# A nanobody against UPF0102 protein A2341_10860

A tryptophan flanked by prolines is the most distinctive residue of this site on the bacterial UPF0102 protein A2341_10860. Its loop runs from the end of a helix into a strand, and the protein's C-terminal tail lies nearby. The binder was a 125-residue nanobody (VHH), numbered sequentially along its chain rather than by an antibody scheme.

Target sequence: MRETTTRRGQRAESLAATYLEGLGYRIVARNFHARGGEIDIIAFDGEVLCFVEVRSRQGVKFGTPLETIDRRKIRRVATAARSYLEKLERPWPRMRFDAVGIVMSVPPNIELVRDAFEAG

Starting nanobody: QVQLQESGGGLVQAGGSLRLSCAASGGTSRINVMGWFRQAPGKEREFVAASIKLIDYNYYADSVRGRFTISRDNAKNTVYLEMNSLKPEDTAVYYCAARRGLSLLGFGPEQFEFWGQGTQVTVSS

Computed backbone of the complex, before any changes:
């Protein structure tokens, strides 16, 4: 039985969440949806509010799932991030946009890139 | 090299208004945060306001919230600070500051890569 794309995405997000928690992140939301955008994971890394994009692909020993985050995706994450920030009691001045890349090999290869939307 | 140039400072009576401008030039495509700091004599440079391009969101120090408005013109790579209801304690050299990248780790001056030369604002009683 082949795994569906939705089921693979849920597995990848769960792997990312577990990985981030192992690094000391405190997850405060998953699959946050706002009009015009969405964020896979919202978590604190200490005092830094992190908006995390999760990317995955099937096992390849070279190339990473984080090679390119296009401008449309960046805008969607930014829209959702703004929506999340507006719901806070006070503006939160410490924030970052992270990415978790997962190669779905056995075992999975997981890479966190802090500040990932600034690449290039 | 990114360069920042402030304008609009001057002398104004208490209760008055001023508008500061800061134009960025020289490789500005990655500038995401632009903002204002100020430094009064004998005090440390303190945060005033910042505009975050990516999320279209503005931050203000509590001391200026409701009186100052930051805005930007992306076509001109320019940020403005409209200062209303000015008080003598707003007297300071005002500095434009900018950084590349999307993260924000507080508003300490060390978080900003590029700085203008400053423009004097003096508010008389």
């Amino acid at each position: 039985m082949r795994e569906t794309t939705t089921r693979r995405g849920q597995r990848a997000e769960s792997l990312a969440a577990t990985y981030l928690e192992g690094l000391g992140y405190r997850i405060v939301a998953r699959n946050f949806h706002a009009r015009g955008g969405e964020i896979d994971i919202i978590a604190f890394d200490g005092e830094v509010l992190c908006f995390v994009e999760v990317r995955s692909r099937q096992g390849v020993k070279f190339g990473t799932p984080l090679e390119t985050i296009d401008r449309r995706k960046i805008r969607r994450v930014a829209t959702a991030a703004r929506s999340y920030l507006e719901k806070l009691e006070r503006p939160w001045p410490r924030m970052r946009f992270d990415a978790v890349g997962i190669v779905m090999s056995v075992p999975p290869n997981i890479e966190l890139v802090r500040d990932a939307f600034e690449a290039g | 090299q990114v360069q920042l140039q402030e304008s609009g400072g001057g002398l104004v009576q208490a209760g008055g208004s001023l508008r500061l401008s800061c134009a960025a030039s020289g490789g500005t495509s990655r500038i995401n945060v632009m903002g204002w700091f100020r430094q009064a004599p004998g005090k440390e440079r303190e945060f005033v306001a910042a505009s975050i391009k990516l999320i279209d969101y503005n931050y203000y120090a509590d001391s200026v919230r409701g009186r100052f408005t930051i805005s930007r013109d992306n076509a001109k790579n320019t940020v403005y600070l409209e200062m209303n209801s000015l008080k003598p304690e707003d007297t300071a050299v005002y500095y434009c500051a900018a950084r590349r990248g999307l993260s924000l780790l507080g508003f300490g001056p060390e978080q900003f890569e590029f700085w203008g030369q400053g423009t004097q604002v003096t508010v008389s009683s």

In the starting model, the nanobody's CDR2 lay against the helix and the tryptophan loop, while CDR3 followed the strand toward the tail. Each mutant was made from the running best and compared with it. All structures were predicted, and every binding outcome was computed from their interfaces rather than measured.

## 1. L54K

The binder's L54, in CDR2, rested against target I74 and A78 on the helix and F97 on the strand. With lysine there, the mutant scored far below the starting design. It could not be placed on the target with confidence. The patch is nonpolar, so the likely cost was burying a charge with nothing to pair it.

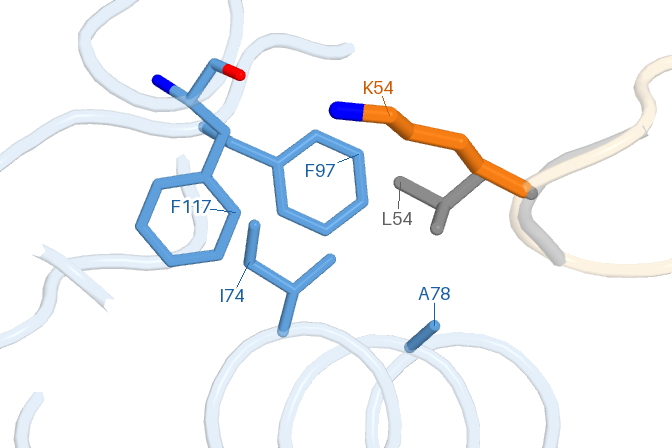
L54K laid onto the earlier pose near I74, A78, F97 and F117, with the old side chain in gray, the new one in orange and target residues in blue. The close-ups each come from a single predicted structure, whose polar contacts are dashed; the discussion ignores those that don't recur across predictions.

## 2. L54E

This change put the opposite charge in place of the same leucine, facing target I74, A78 and F97. Predicted affinity decreased sharply, and again no reliable binding pose emerged. Since both charges fared badly, the sign probably mattered less than the loss of a hydrophobic side chain from a greasy hollow.

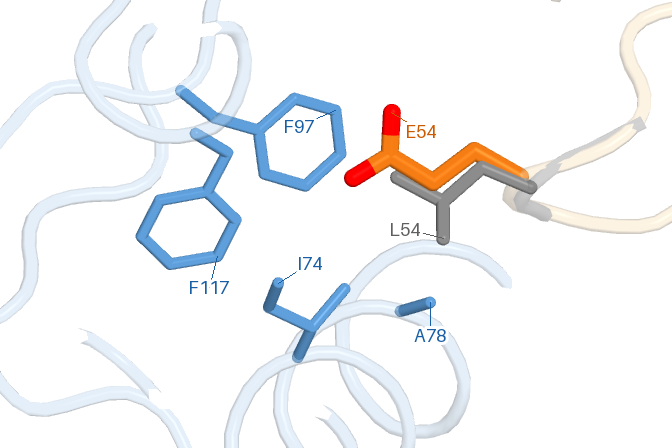
L54E laid onto the earlier pose, with target I74, A78, F97 and F117.

## 3. G101D

G101, in the binder's CDR3, only grazed E118 on the target's tail. Aspartate was predicted to diminish binding greatly, and the modelled complex became uncertain. A carboxylate here may have been repelled by the target's acidic D115 and E118. The loop may also have needed a backbone shape that glycine adopts easily.

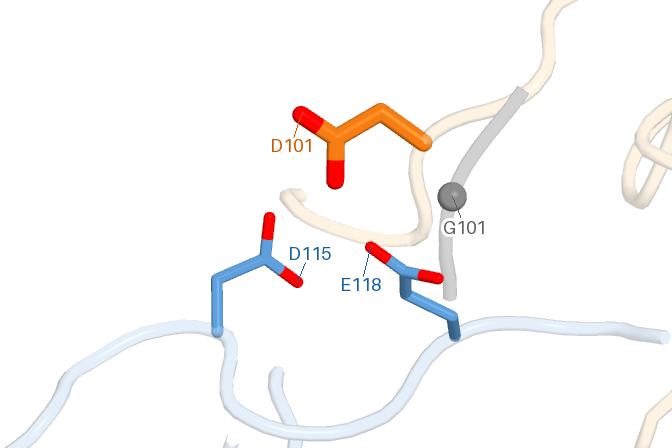
G101D, shown with target D115 and E118.

## 4. L105Y + F112K

Both changes fell in CDR3, where L105 leaned on target V48 and F112 had no consistent contact with the target. The mutant scored far below the running best and yielded no trustworthy pose. Tyrosine may have been too large for its space, or lysine may have unsettled the nanobody's own loop packing. The effects could not be separated.

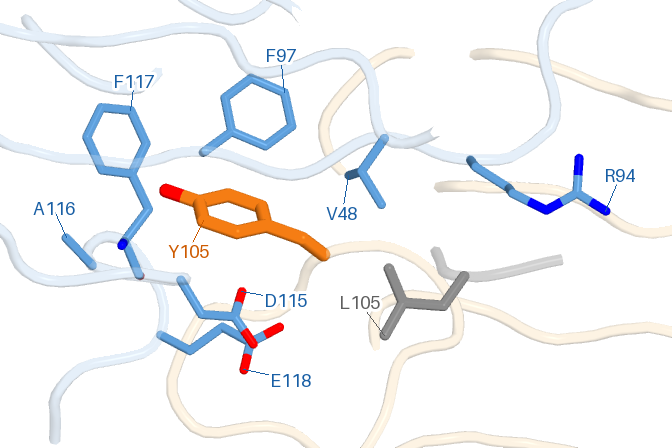
L105Y laid onto the earlier pose, among target residues including V48, R94, F97 and D115.

## 5. L54P + L104V

The binder's L54 sat against target I74, A78 and F97. Its L104, in CDR3, touched target P93 and made a backbone-to-backbone hydrogen bond with M95. Replacing both leucines brought a large decrease in predicted affinity, with no dependable placement on the target. Proline restricts the backbone and valine has less reach than leucine, so either could have loosened the fit.

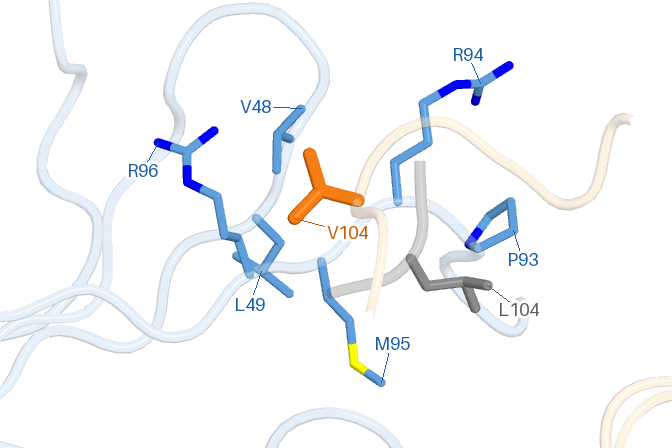
L104V laid onto the earlier pose, near target V48, P93, R94, M95 and R96.

## 6. F107I

The ring of F107, in the binder's CDR3, lay against target P93. The isoleucine mutant scored about level with the running best and was not carried forward.

I107 only brushed P93, and other contacts shifted. The binder's Y57 took over from Y59 in hydrogen bonding to the backbone of target W92. Y57 also met target M95 in place of binder I55. Binder N32 reached target A119, while L105 left V48. These gains and losses may have balanced, which suggested that the ring was not essential.

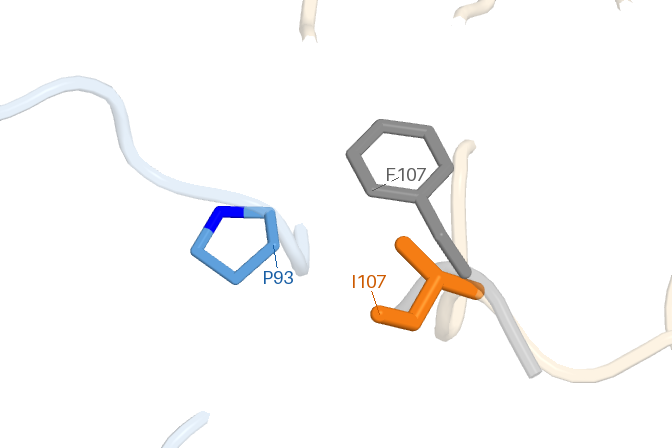
F107I, shown beside target P93.

## 7. Y57E

Y57, in the binder's CDR2, rested on E86 near the end of the target helix. Glutamate was predicted to diminish binding severely, and the mutant had no well-defined pose. The change removed a broad aromatic surface and set one acid beside another, and both probably counted against it.

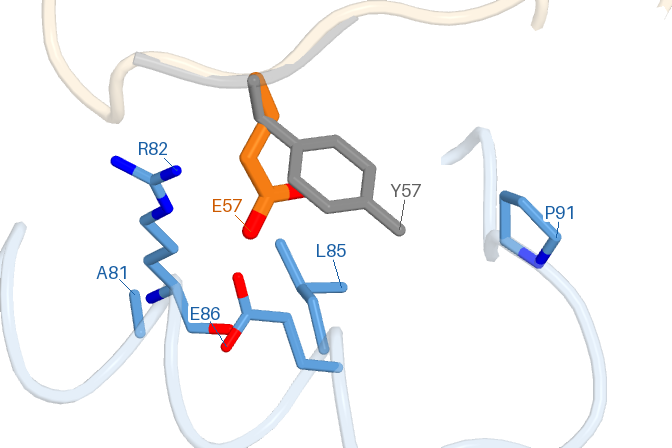
Y57E laid onto the earlier pose, with target A81, R82, L85, E86 and P91.

## 8. Y59D + G106E

The binder's Y59, in CDR2, covered target P91, W92 and P93 and hydrogen bonded to the W92 backbone. G106, in CDR3, made a backbone hydrogen bond with P93. With acids at both positions, predicted affinity fell steeply and the docking was unreliable. Charged side chains are plausibly poor partners for a loop of proline and tryptophan rings, though neither change was tested alone.

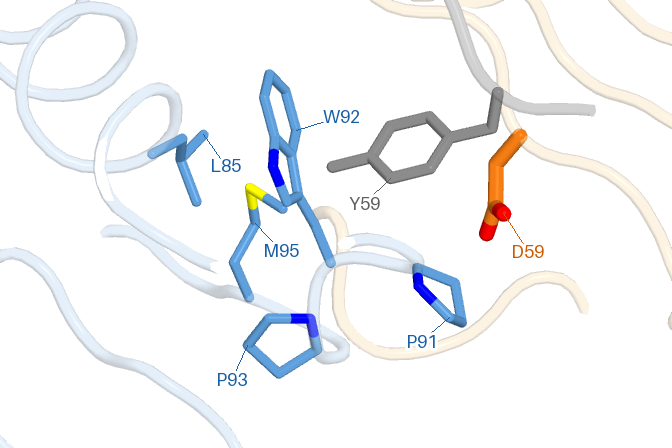
Y59D, shown with target L85, P91, W92, P93 and M95.

## 9. D56G + L104P

D56, in the binder's CDR2, lay against target R82 and held it through a salt bridge and a backbone hydrogen bond. Binder L104 touched target P93 and paired its backbone with M95. This mutant scored far below the running best, and no convincing complex was modelled. Glycine cannot form a salt bridge, and proline lacks the amide hydrogen used in strand pairing, so either change could have removed an anchor.

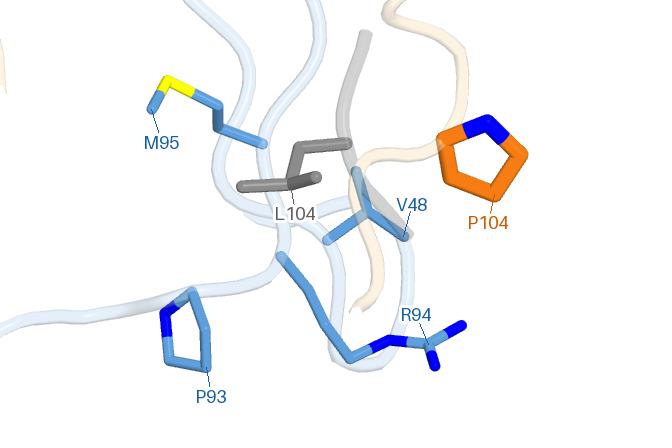
L104P, shown with target V48, P93, R94 and M95.

## 10. G106W

Here the binder's G106, hydrogen bonded through its backbone to target P93, became the largest amino acid. Predicted affinity decreased.

W106 lay against target R94, but the bond to P93 was gone. The binder also lost the Y59 hydrogen bond to W92, the L102 contact with E118 and the S103 contact with R96. The bulky ring probably displaced CDR3, costing more than its new contact supplied.

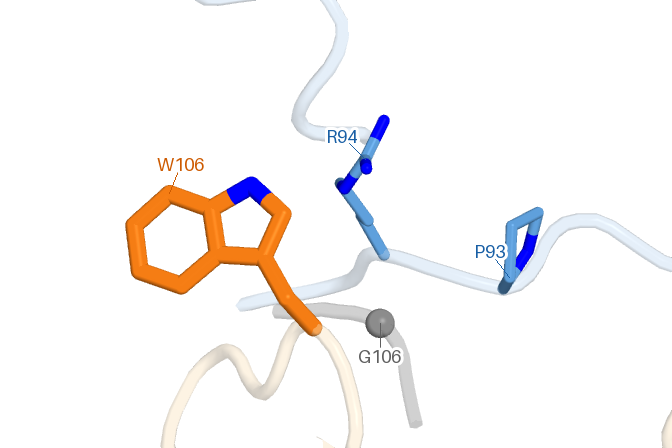
G106W, shown with target P93 and R94.

## 11. R30Q

R30, in the binder's CDR1, sat at the rim of the interface and just skimmed target A119. Glutamine was predicted to boost binding, and this mutant became the running best.

Q30 touched A119 just as lightly, and binder S103 lost its hydrogen bond to target D115, so the contacts did not explain the gain. Shedding a positive charge may help against an arginine-rich target, but that remained a guess.

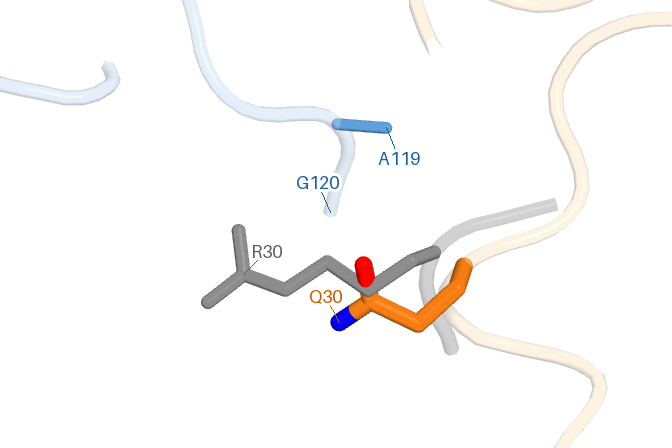
R30Q, shown near target A119 and G120.

## 12. I52Y + L102V

In the running best, CDR2 residue I52 made marginal contact with target M95, and CDR3 residue L102 lay along target F117, E118 and A119. The double mutant scored above that design and replaced it, with R30Q retained.

Y52 settled against M95 and V102 kept the leucine's partners, while binder Y59 lost touch with target P93. Tyrosine may have covered the methionine better, or the compact valine may have suited the tail. Neither could be credited alone.

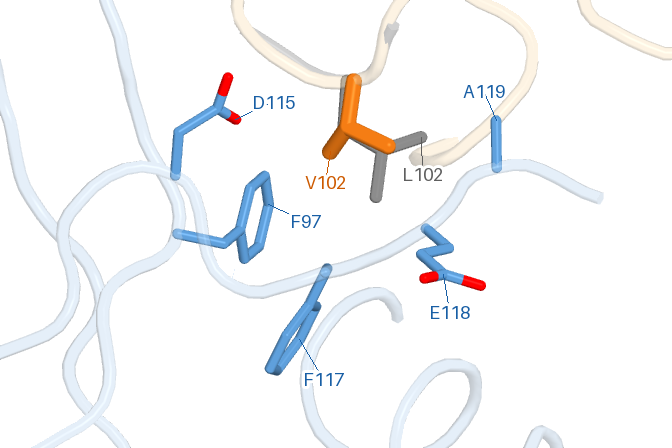
L102V, shown with target F97, D115, F117, E118 and A119.

## 13. L104Y + L105Y

The binder's L104 now nestled against target P93 and M95 and still paired with the M95 backbone. Its neighbor L105 only glanced off target P93 and R94. Tyrosines at both positions were predicted to diminish binding greatly.

Y104 kept the backbone bond but lost the close fit against P93 and M95, while Y105 reached target V48 and R96. The rigid rings probably fitted this strand less well than leucines. Both mutants containing L105Y scored poorly, but each carried another change.

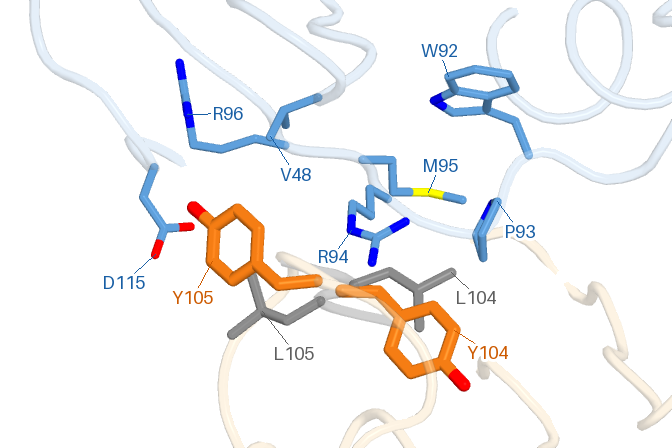
L104Y + L105Y, shown among target residues including V48, P93, R94, M95 and R96.

## 14. N32I + D56F

N32, in the binder's CDR1, was in faint contact with target A119, and D56 made its salt bridge and backbone hydrogen bond with target R82. Making both hydrophobic caused a large decrease in predicted affinity and left the pose unresolved. Losing the charge partner of R82 was a likely cause, although isoleucine may also have disturbed CDR1.

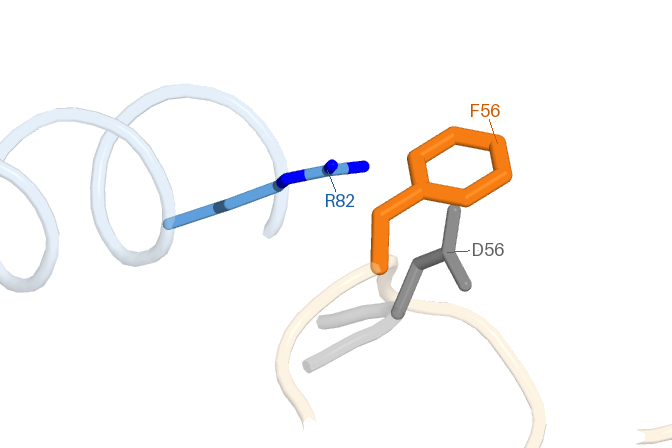
D56F laid onto the earlier pose, beside target R82.

## 15. D56G + F107P

These changes replaced the binder aspartate paired with target R82 and the phenylalanine resting on target P93. The result scored far below the running best.

G56 kept the backbone hydrogen bond to R82 without the salt bridge, and P107 merely grazed target R94. Binder G106 lost its bond to P93, and L104 lost its side-chain contact with M95. Binder Y57 met M95 and replaced Y59 at the W92 backbone, while L54 gained contact with target I74. Proline may have bent CDR3 away from the strand, but its effect could not be separated from that of the missing charge.

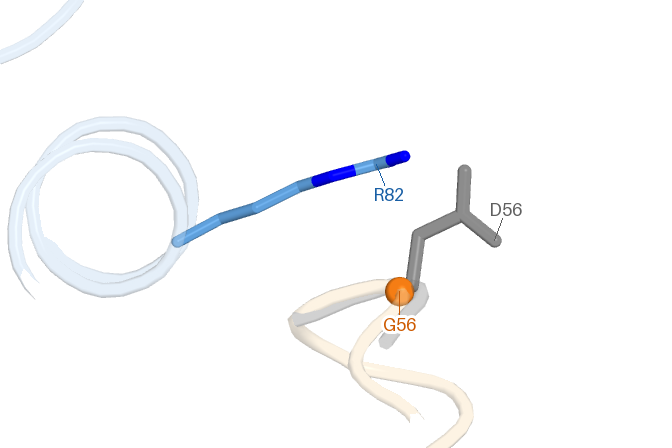
D56G, shown beside target R82.

## 16. Y52I + S103A

The first change restored the binder's original isoleucine where Y52 had been touching target M95. The second trimmed S103, in CDR3, which lay against target R96 and was once again hydrogen bonded to D115. Predicted affinity increased, and this mutant became the running best.

I52 had no lasting target contact, and A103 stayed against R96 without the hydrogen bond. Binder N32, I55 and Y57 gained contacts with target A119, F97 and E86, respectively, while L104 left P93. Neither the tyrosine nor the serine hydroxyl seemed necessary. Smaller side chains may have let the loops settle closer, though the two changes were not tested separately.

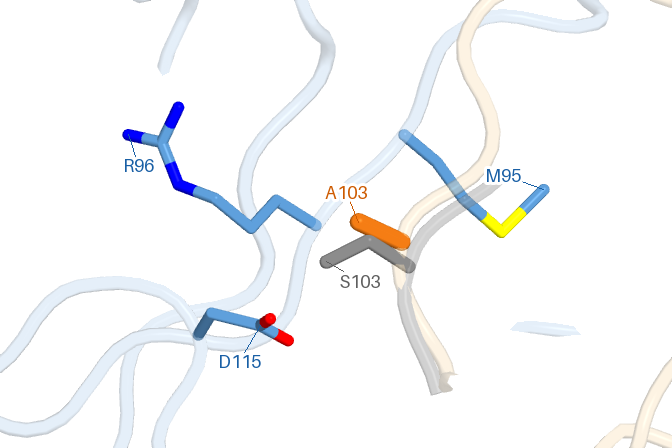
S103A, shown with target M95, R96 and D115.

## 17. D56E + L104Y

The binder's D56 still held target R82, and L104 met target M95 through both backbone and side chain. Lengthening the acid and swapping the leucine for tyrosine was predicted to diminish binding severely. No credible pose was found. Glutamate kept the charge but may have spoiled the salt bridge geometry. Tyrosine at 104, also present in mutant 13, could equally have been responsible.

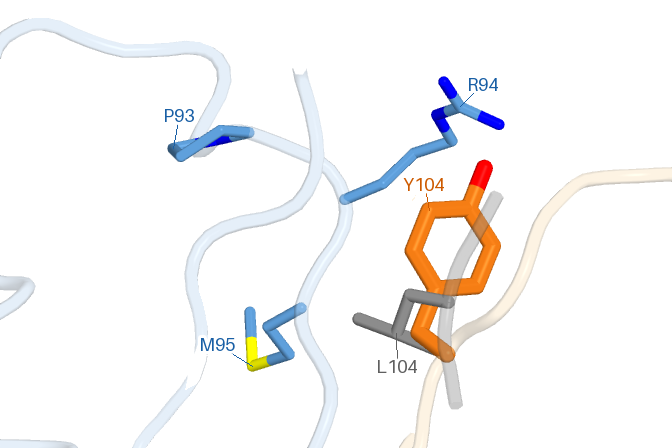
L104Y, shown with target P93, R94 and M95.

## The best design and what the target wants

Mutant 16 was the best overall. It carried R30Q + L102V + S103A, scored far above the starting nanobody and had a confidently predicted interface.

Final nanobody: QVQLQESGGGLVQAGGSLRLSCAASGGTSQINVMGWFRQAPGKEREFVAASIKLIDYNYYADSVRGRFTISRDNAKNTVYLEMNSLKPEDTAVYYCAARRGVALLGFGPEQFEFWGQGTQVTVSS

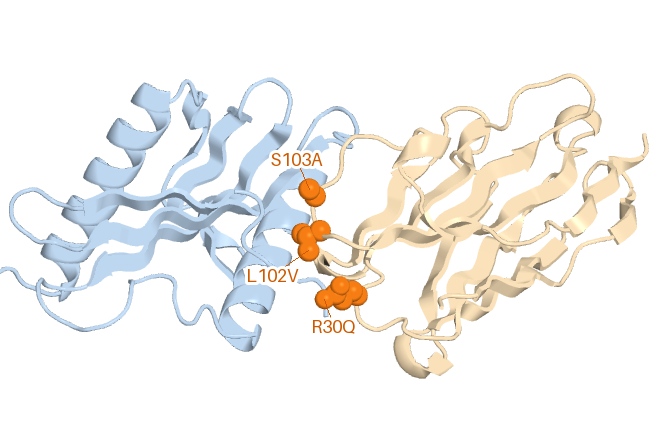
The final complex, with the target in pale blue, the binder in pale orange and side chains that differ from the start as orange spheres.

Along the target helix, the predictions favored a hydrophobic CDR2 with a well-placed acid. Binder L54 and I55 covered target A78 and F97, and D56 paired with R82. Aromatic Y57 lay on target L85 and E86, and Y59 covered P91, W92 and P93. Every mutant that replaced D56 scored far lower, though always alongside another change.

Along the strand and tail, they favored a compact CDR3 bound through its backbone. Binder L104, L105 and G106 hydrogen bonded to target M95, R94 and P93, respectively. The best design kept both leucines and the glycine, with small nonpolar side chains at 102 and 103. Position 107 tolerated phenylalanine or isoleucine, and at the rim, glutamine was preferred to arginine at 30.

The clearest things to avoid, by these predictions, were either charge at binder position 54, an acid at 57 or 101, and tryptophan at 106. Prolines in the contact loops and tyrosines at 104 or 105 also looked unfavorable, on the weaker evidence of paired changes.